The starting design is an antibody Fv directed at a DUF2795 domain-containing protein from Pseudomonadota.

Target sequence: MNDILNRIKQNHREPSEQLSQAQEILRQSIPDEDKYQQIETLAKQAPSYEREQFGDLLSNLVLRSDSNGG

Starting design: VH: EVQLLESGGRLVQPGGSLTLSCAASGFTFRVYGSSWLRQAPGKGLEWVSGIHVATDAAYYAASVKGRFTISRDNSKNTLYLQMNSLTADDTAVYYCAKFTYDFSTGEMNTYWGQGTLVTVSS VL: DIQMTQSPSTLSASVGDRVNITCRASQSIENLLAWYQQKPGKAPKFLMYKASILQTGVPSRFSGSGSGTEFTLTISSLQPDDFATYYCQHLDVVPWTFGQGTKVEIK

Co-folded model of the target and the binder:
């Protein structure tokens, strides 16, 4: 395979440290608003090629959120 | 007292370009997403593009991908839609919309502007 | 992309009638469905979200049901103010597509 094909096939097979931390936060038993704020902070530090992945995580958190338990 | 005001719609020739603006005011709750929608004369609503406020992740309908660009300027509280390579199929009233959510009550809302007309014709 | 299909396209009804409008998604969207009302020359008005939760200020004669792929908007007793075009929209994965609309007309 030549270098051009390898560069075109590049993928995001390993998440950044920020995305990995965001996925961990989603598993925690804390209010969804707190999850949102923490993941939003991570998104600002993450590589720009992860914007859609973070957007999807944050959108899903809002769209599927129930009223928080405080 | 939420207000959204679209502007920039006008008559353009096929192949032309145009930038739409949407000025927002009066929001006392957090906006989580902003979008452009359109409605061709006598037709239904079509979602065109959206931007996630926290990440600036941008999303496009297939019909406009590669031709349209959504962006925003936080200092002016303004949403933009850059439209290139316009065709007659892009003739529509364009609306901006903003999505709000209240984590404490679970209440969602979507606020719409009044629209701006784009006509693509020779 | 998720496609939203509404039926009927046009519905003729009288004041006082019970009206049902259906919306079908091409794949499950759970309960992530919104309904809008639009009158000629006006922007759409947000009626309800999560398939069944009424927006503040929407009359209680409006109700919604369904989950997964099949959804219904019901107007229990049609009023003069309710003659309009109604749209469903999914709020699952982007793009957030609309149904093609249902026009409710006076008979």
């Amino acid at each position: 395979m030549n270098d051009i094909l390898n560069r075109i096939k590049q993928n995001h097979r390993e998440p950044s440290e920020q995305l990995s931390q965001a996925q961990e936060i989603l598993r925690q038993s804390i209010p969804d608003e707190d999850k949102y704020q923490q993941i939003e902070t991570l998104a600002k530090q993450a590589p720009s090629y992860e914007r859609e992945q973070f957007g999807d995580l944050l959108s899903n958190l809002v769209l599927r959120s129930d009223s928080n338990g405080g | 007292e939420v207000q959204l005001l679209e502007s920039g719609g006008r008559l353009v020739q096929p192949g032309g370009s145009l930038t739409l603006s949407c000025a927002a005011s009066g929001f006392t709750f957090r906006v989580y997403g902003s979008s452009w929608l359109r409605q061709a004369p006598g037709k239904g609503l079509e979602w065109v593009s959206g931007i996630h406020v926290a990440t600036d992740a941008a999303y496009y309908a297939a019909s406009v991908k590669g031709r349209f660009t959504i962006s925003r300027d936080n200092s002016k509280n303004t949403l933009y839609l850059q439209m290139n390579s316009l065709t007659a199929d892009d003739t529509a009233v364009y609306y901006c919309a903003k999505f709000t959510y209240d984590f404490s009550t679970g209440e969602m809302n979507t606020y719409w502007g009044q629209g701006t007309l784009v006509t693509v014709s020779s | 992309d998720i496609q939203m299909t509404q039926s009927p396209s046009t519905l003729s009804a009288s004041v006082g009638d019970r009206v049902n409008i259906t919306c079908r998604a091409s794949q499950s969207i759970e309960n992530l469905l919104a309904w809008y009302q639009q009158k000629p020359g006006k922007a759409p008005k947000f009626l309800m979200y999560k398939a069944s939760i009424l927006q503040t200020g929407v009359p209680s004669r409006f109700s919604g049901s369904g989950s997964g792929t099949e959804f219904t908007l019901t107007i229990s007793s049609l009023q003069p103010d309710d003659f309009a075009t109604y749209y469903c929209q999914h709020l699952d994965v982007v793009p957030w597509t609309f149904g093609q609309g249902t026009k409710v007309e006076i008979k």

All structures and outcomes here are computed from models of the interface, not measured. Numbering runs sequentially along each chain, and binder residues are marked heavy or light.

The Fv sits on a mostly helical surface. Heavy Y32, F99, Y101 and F103 surround target V62, while heavy F99 and M108 and light L32 and W96 cover target L63. Heavy CDR-H2 lies along target R51 to L58. Salt bridges join heavy R30 to target E40, and light E30 and D92 to target R64.

## Step 1

Heavy F103K with light L91D and W96F ranks far worse than the start. In the parent sequence, heavy F103 lies against target D32, E33, Y36 and V62, and both light residues face target L63. New charges beside these nonpolar contacts may be costly, but the variant cannot be placed reliably.

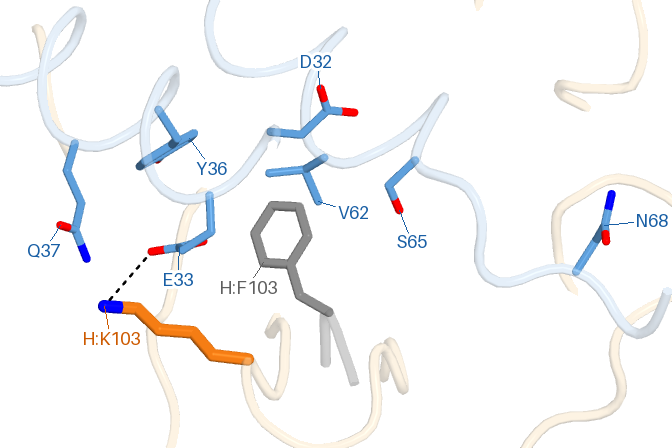
Heavy F103K near target E33, Y36 and V62, with the old side chain gray, the new one orange and target residues blue. Here and below, any dashes link polar atoms that lie close in one sampled model; the text goes by what most predictions agree on, which may be fewer bonds.

## Step 2

Heavy A57Y and F103V with light D92G come out far behind. The substitutions add bulk beside target R51 and E52, shrink the group covering Y36 and V62, and remove a charged partner of R64. With the binding mode uncertain, none can be singled out.

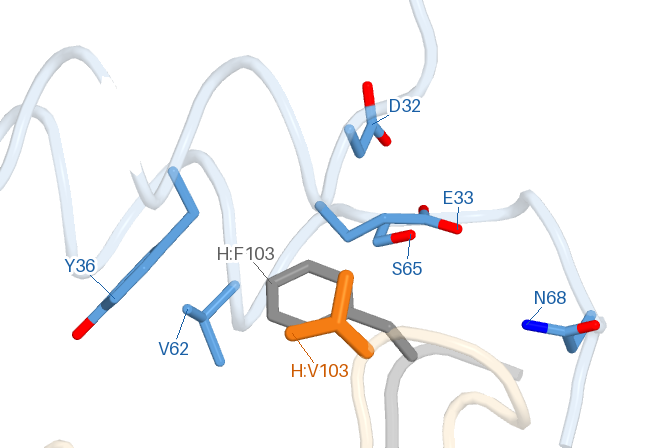
Heavy F103V near target D32, E33, Y36 and V62.

## Step 3

Pairing heavy A57S with light L32Q ranks far worse. The original alanine meets target R51 and E52, and the leucine meets L63 and R64. Polar replacements may suit this packing poorly, though no dependable structure emerges to show it.

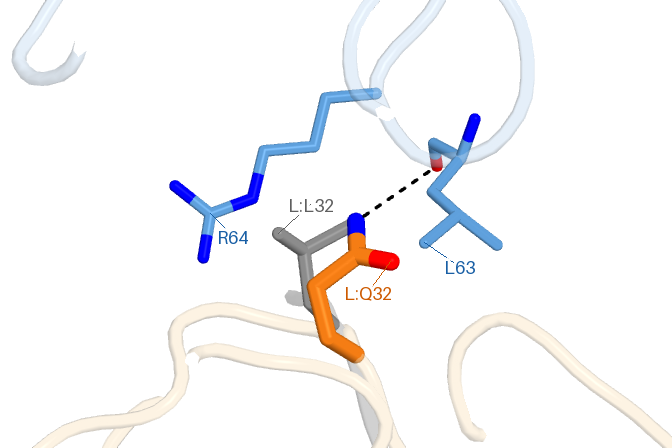
Light L32Q beside target L63 and R64.

## Step 4

Heavy Y101T and S104D fall far behind, so the start remains the parent sequence. Heavy Y101 rests on target V62 and hydrogen-bonds to S65, whereas heavy S104 only grazes S67. Threonine is plausibly too short to replace the ring, but the variant's placement is unresolved.

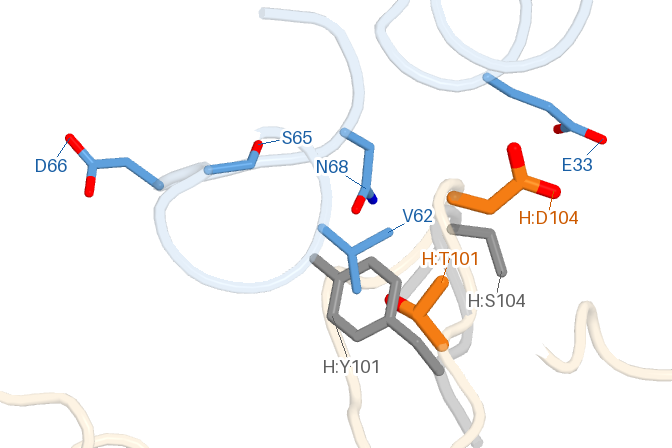
Heavy Y101T and S104D near target E33, V62 and S65.

## Step 5

Heavy T55V with light V93M ranks better, and both enter the parent sequence. Heavy position 55 trades contact with target F54 for R51. Light M93 reaches target R7, where valine had no stable partner. Light E30 and D92 also gain salt bridges to R7, perhaps outweighing a new approach between light E30 and the similarly charged target D3.

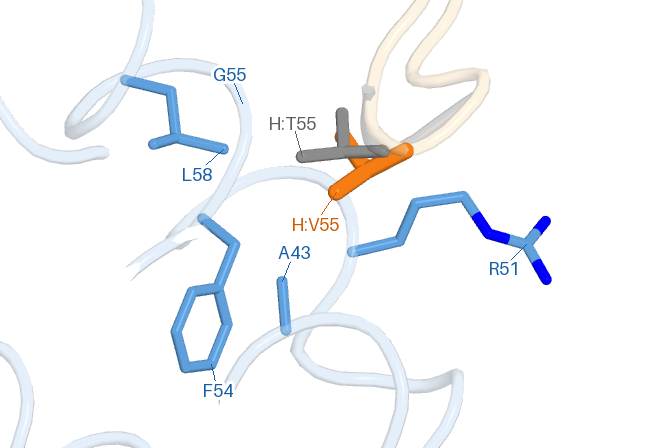
Heavy T55V near target R51, F54 and G55.

## Step 6

Heavy F103L and T105S with light L91R rank far worse. The leucine keeps target E33, Y36 and V62 but loses D32 and S65, and heavy Y101 loses its hydrogen bond to S65. The other two positions make only marginal contact. Reduced coverage is a plausible cause, as is a charge near target L63.

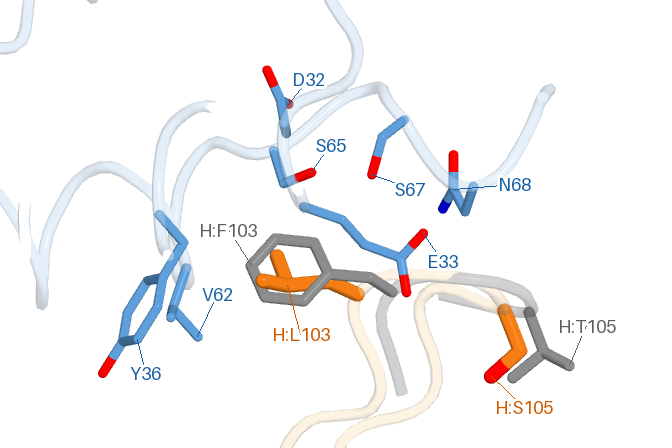
Heavy F103L and T105S near target Y36, V62 and S67.

## Step 7

Heavy F29L and S34A with light M93V come out behind. Restoring the valine is accompanied by loss of the packing and both salt bridges at target R7. This suggests that methionine helps, although the heavy substitutions, neither in steady contact with the target, could act indirectly.

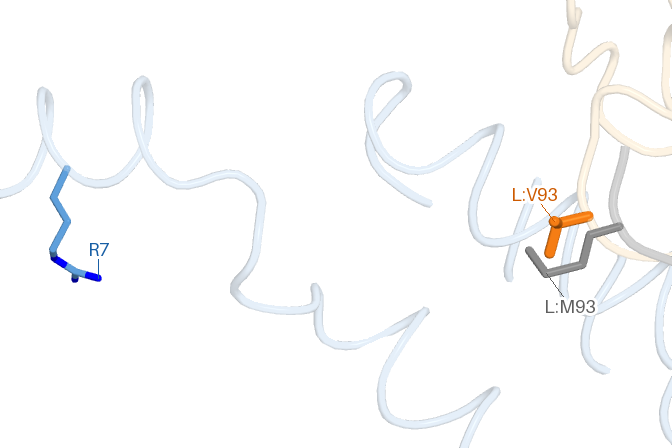
Light M93V beside target R7.

## Step 8

Light D92Y alone ranks about level with the parent sequence and is not kept. Aspartate's salt bridges to target R7 and R64 give way to a glancing contact with R64, and light E30 and M93 also leave R7. The acid appears dispensable, though relief of the repulsion between light E30 and target D3 may offset some loss.

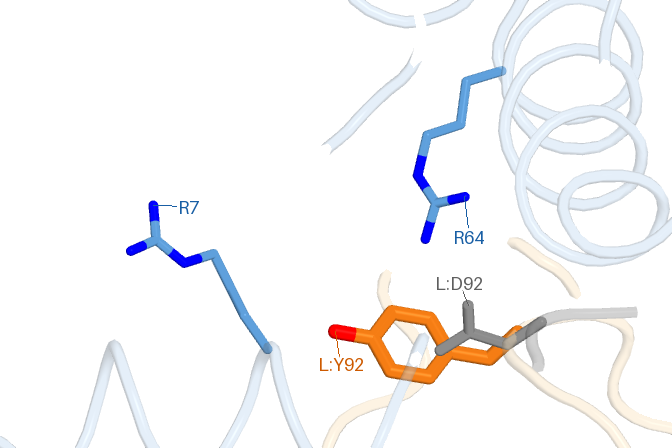
Light D92Y near target R7 and R64.

## Step 9

Heavy A57V and Y101F with light D92N come out ahead in the prediction and are carried forward. Heavy V57 adds target E52 to its contact with R51. Heavy F101 still covers V62 and S65 without the hydroxyl's hydrogen bond, and light N92 replaces two salt bridges with a hydrogen bond to R64.

Heavy H52 gains a hydrogen bond to the target G55 backbone, and heavy V55 moves from R51 to G55, while heavy Y59 loses its bond to the E52 backbone. A closer CDR-H2 fit may underlie the gain, but the three effects cannot be separated.

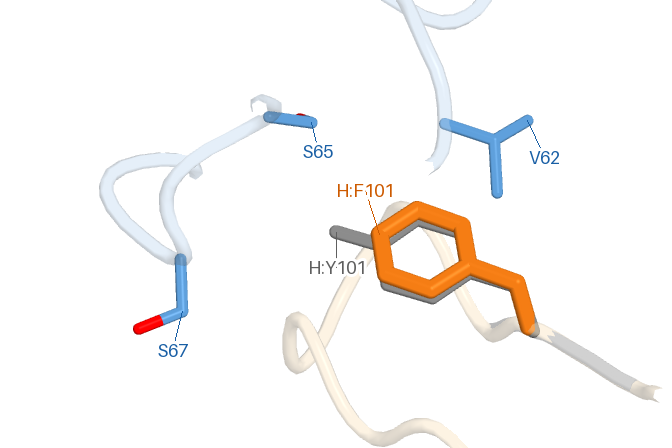
Heavy Y101F near target V62, S65 and S67.

## Step 10

With heavy Y32W and D56K, the design ranks far worse. Tyrosine spans target Y36 and V62, whereas tryptophan leaves Y36 and lies on S59, V62 and L63. The lysine finds no stable partner. Heavy H52 and V55 both lose interactions with target G55, suggesting that the larger ring or the charge reversal disturbs CDR-H2.

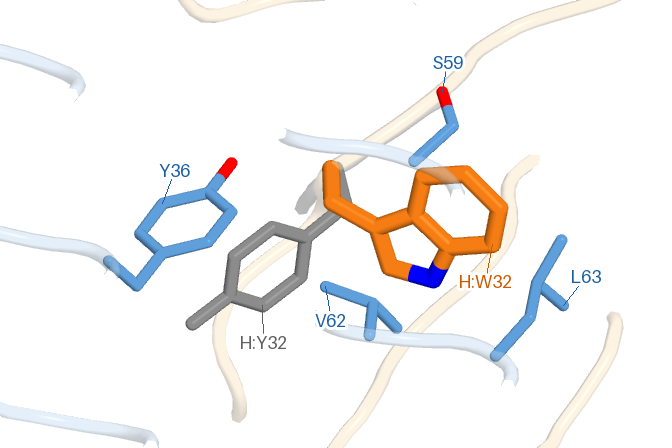
Heavy Y32W near target Y36, S59, V62 and L63.

## Step 11

Heavy H52L with light L32E comes out far behind. Leucine retains contact with target G55 but loses L58 and cannot make histidine's hydrogen bonds to G55 and S59. Light E32 gives up target L63 for a salt bridge to R64, which loses its bond to light N92. The new charge pair apparently cannot compensate.

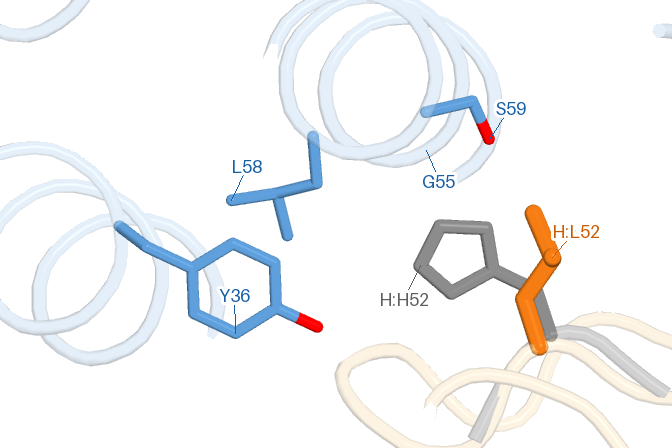
Heavy H52L near target G55, L58 and S59.

## Step 12

Heavy Y32R and V55S rank far worse. Neither new residue holds a steady contact, whereas the tyrosine covers target Y36 and V62 and the valine F54 and G55. The binder shifts, and heavy H52 loses both hydrogen bonds. These patches seem to favor nonpolar partners.

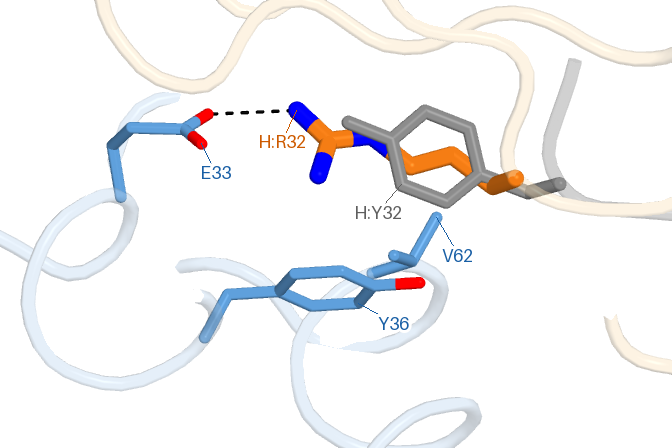
Heavy Y32R near target E33, Y36 and V62.

## Step 13

Light P95I alone ranks better and joins the parent sequence. Neither residue steadily contacts the target, so the effect is probably indirect, perhaps through freeing the CDR-L3 backbone from proline's constraint. Light M93 now reaches target S59 and V62, and light K50 gains a hydrogen bond to the L63 backbone, although light N92 loses its bond to R64.

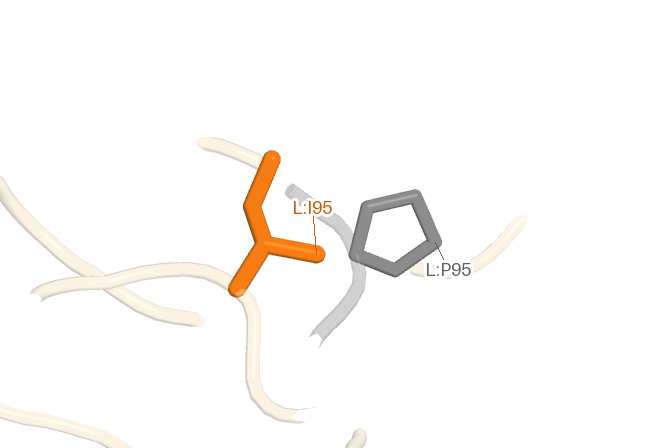
Light P95I, with the old binder overlaid on the new pose and no target residue near enough to draw.

## Step 14

Heavy M108Q with light L91S leaves the ranking essentially unchanged, and the parent sequence stands. Methionine's packing against target L63 fades to a faint touch, light position 91 stays marginal, and light K50 loses its bond to the L63 backbone. The contacts do not explain why these losses cost so little.

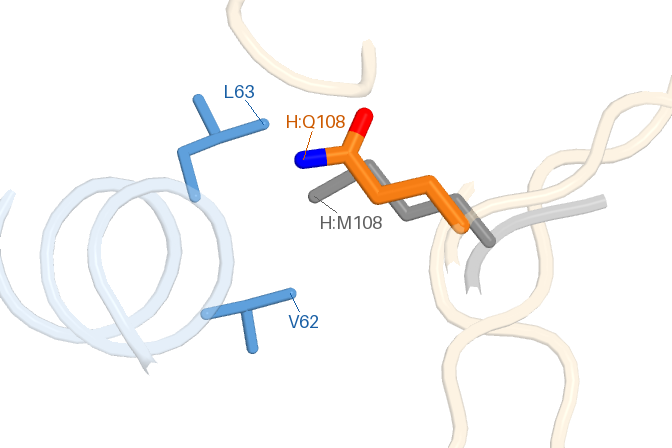
Heavy M108Q beside target V62 and L63.

## Step 15

Heavy Y32D and F101Y with light L91Y rank worse. Aspartate abandons target Y36 and V62, which heavy V31 takes up. Heavy F103 loses V62, and heavy M108 and light K50 lose interactions with L63. These losses seem to outweigh the restored hydrogen bond from heavy Y101 to S65 and the new packing of light Y91 against L63.

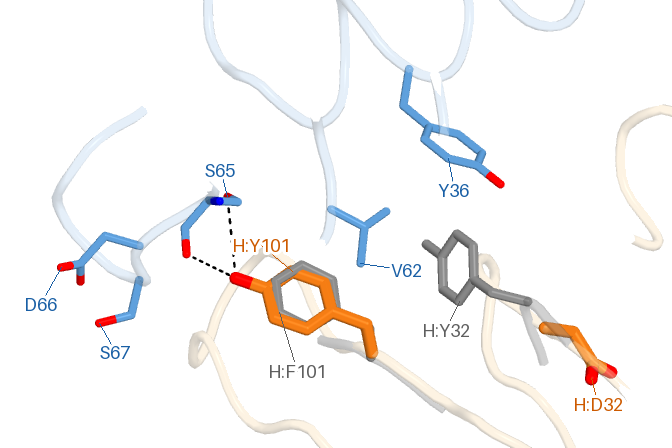
Heavy F101Y and Y32D near target Y36, V62 and S65.

## Step 16

Heavy R30K and Y32L come out about even and are not adopted. Lysine keeps the salt bridge to target E40 and adds contact with Y36, while leucine covers Y36 and V62 as tyrosine does. Gains elsewhere at target V62 and L63 accompany losses at S65. A ring at heavy position 32 thus appears optional, at least alongside this lysine.

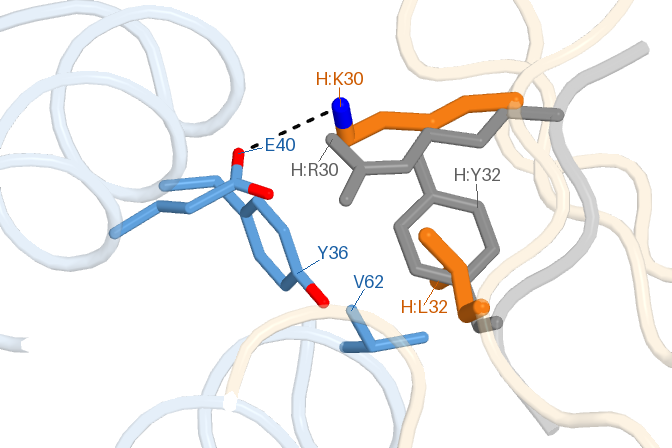
Heavy Y32L and R30K near target Y36, E40 and V62.

## The resulting design

The best design comes from step 13 and carries heavy T55V, A57V and Y101F with light D92N, V93M and P95I. It ranks far better than the start, and its interface is predicted with confidence.

Final sequence: VH: EVQLLESGGRLVQPGGSLTLSCAASGFTFRVYGSSWLRQAPGKGLEWVSGIHVAVDVAYYAASVKGRFTISRDNSKNTLYLQMNSLTADDTAVYYCAKFTFDFSTGEMNTYWGQGTLVTVSS VL: DIQMTQSPSTLSASVGDRVNITCRASQSIENLLAWYQQKPGKAPKFLMYKASILQTGVPSRFSGSGSGTEFTLTISSLQPDDFATYYCQHLNMVIWTFGQGTKVEIK

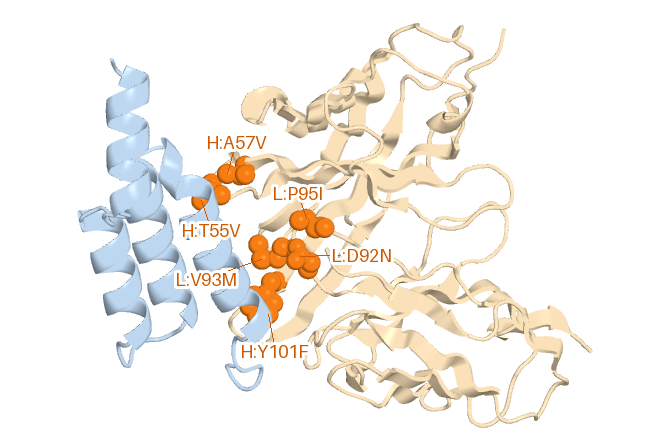
The final complex, with the target pale blue, the binder pale orange and side chains that differ from the start as orange spheres.

The predictions favor nonpolar cover over target Y36, V62 and L63, although most preferences are inferred from combined substitutions. That means phenylalanine at heavy 103, an aromatic ring at heavy 101, tyrosine or leucine at heavy 32, leucine at light 32 and methionine at light 93, supported indirectly by isoleucine at light 95. Along target R51 to S59, they favor a hydrogen-bonding histidine at heavy 52 and compact valines at heavy 55 and 57. A basic residue at heavy 30 pairs with target E40, and light E30 with target R64, while light 92 need not be acidic.

The predictions argue against charges at heavy 32, heavy 103, light 32 or light 91, against smaller replacements for the rings at heavy 101 and 103, and against serine at heavy 55 or 57. Extra bulk is no sure gain either, since designs with tryptophan at heavy 32 or tyrosine at heavy 57 come out far behind.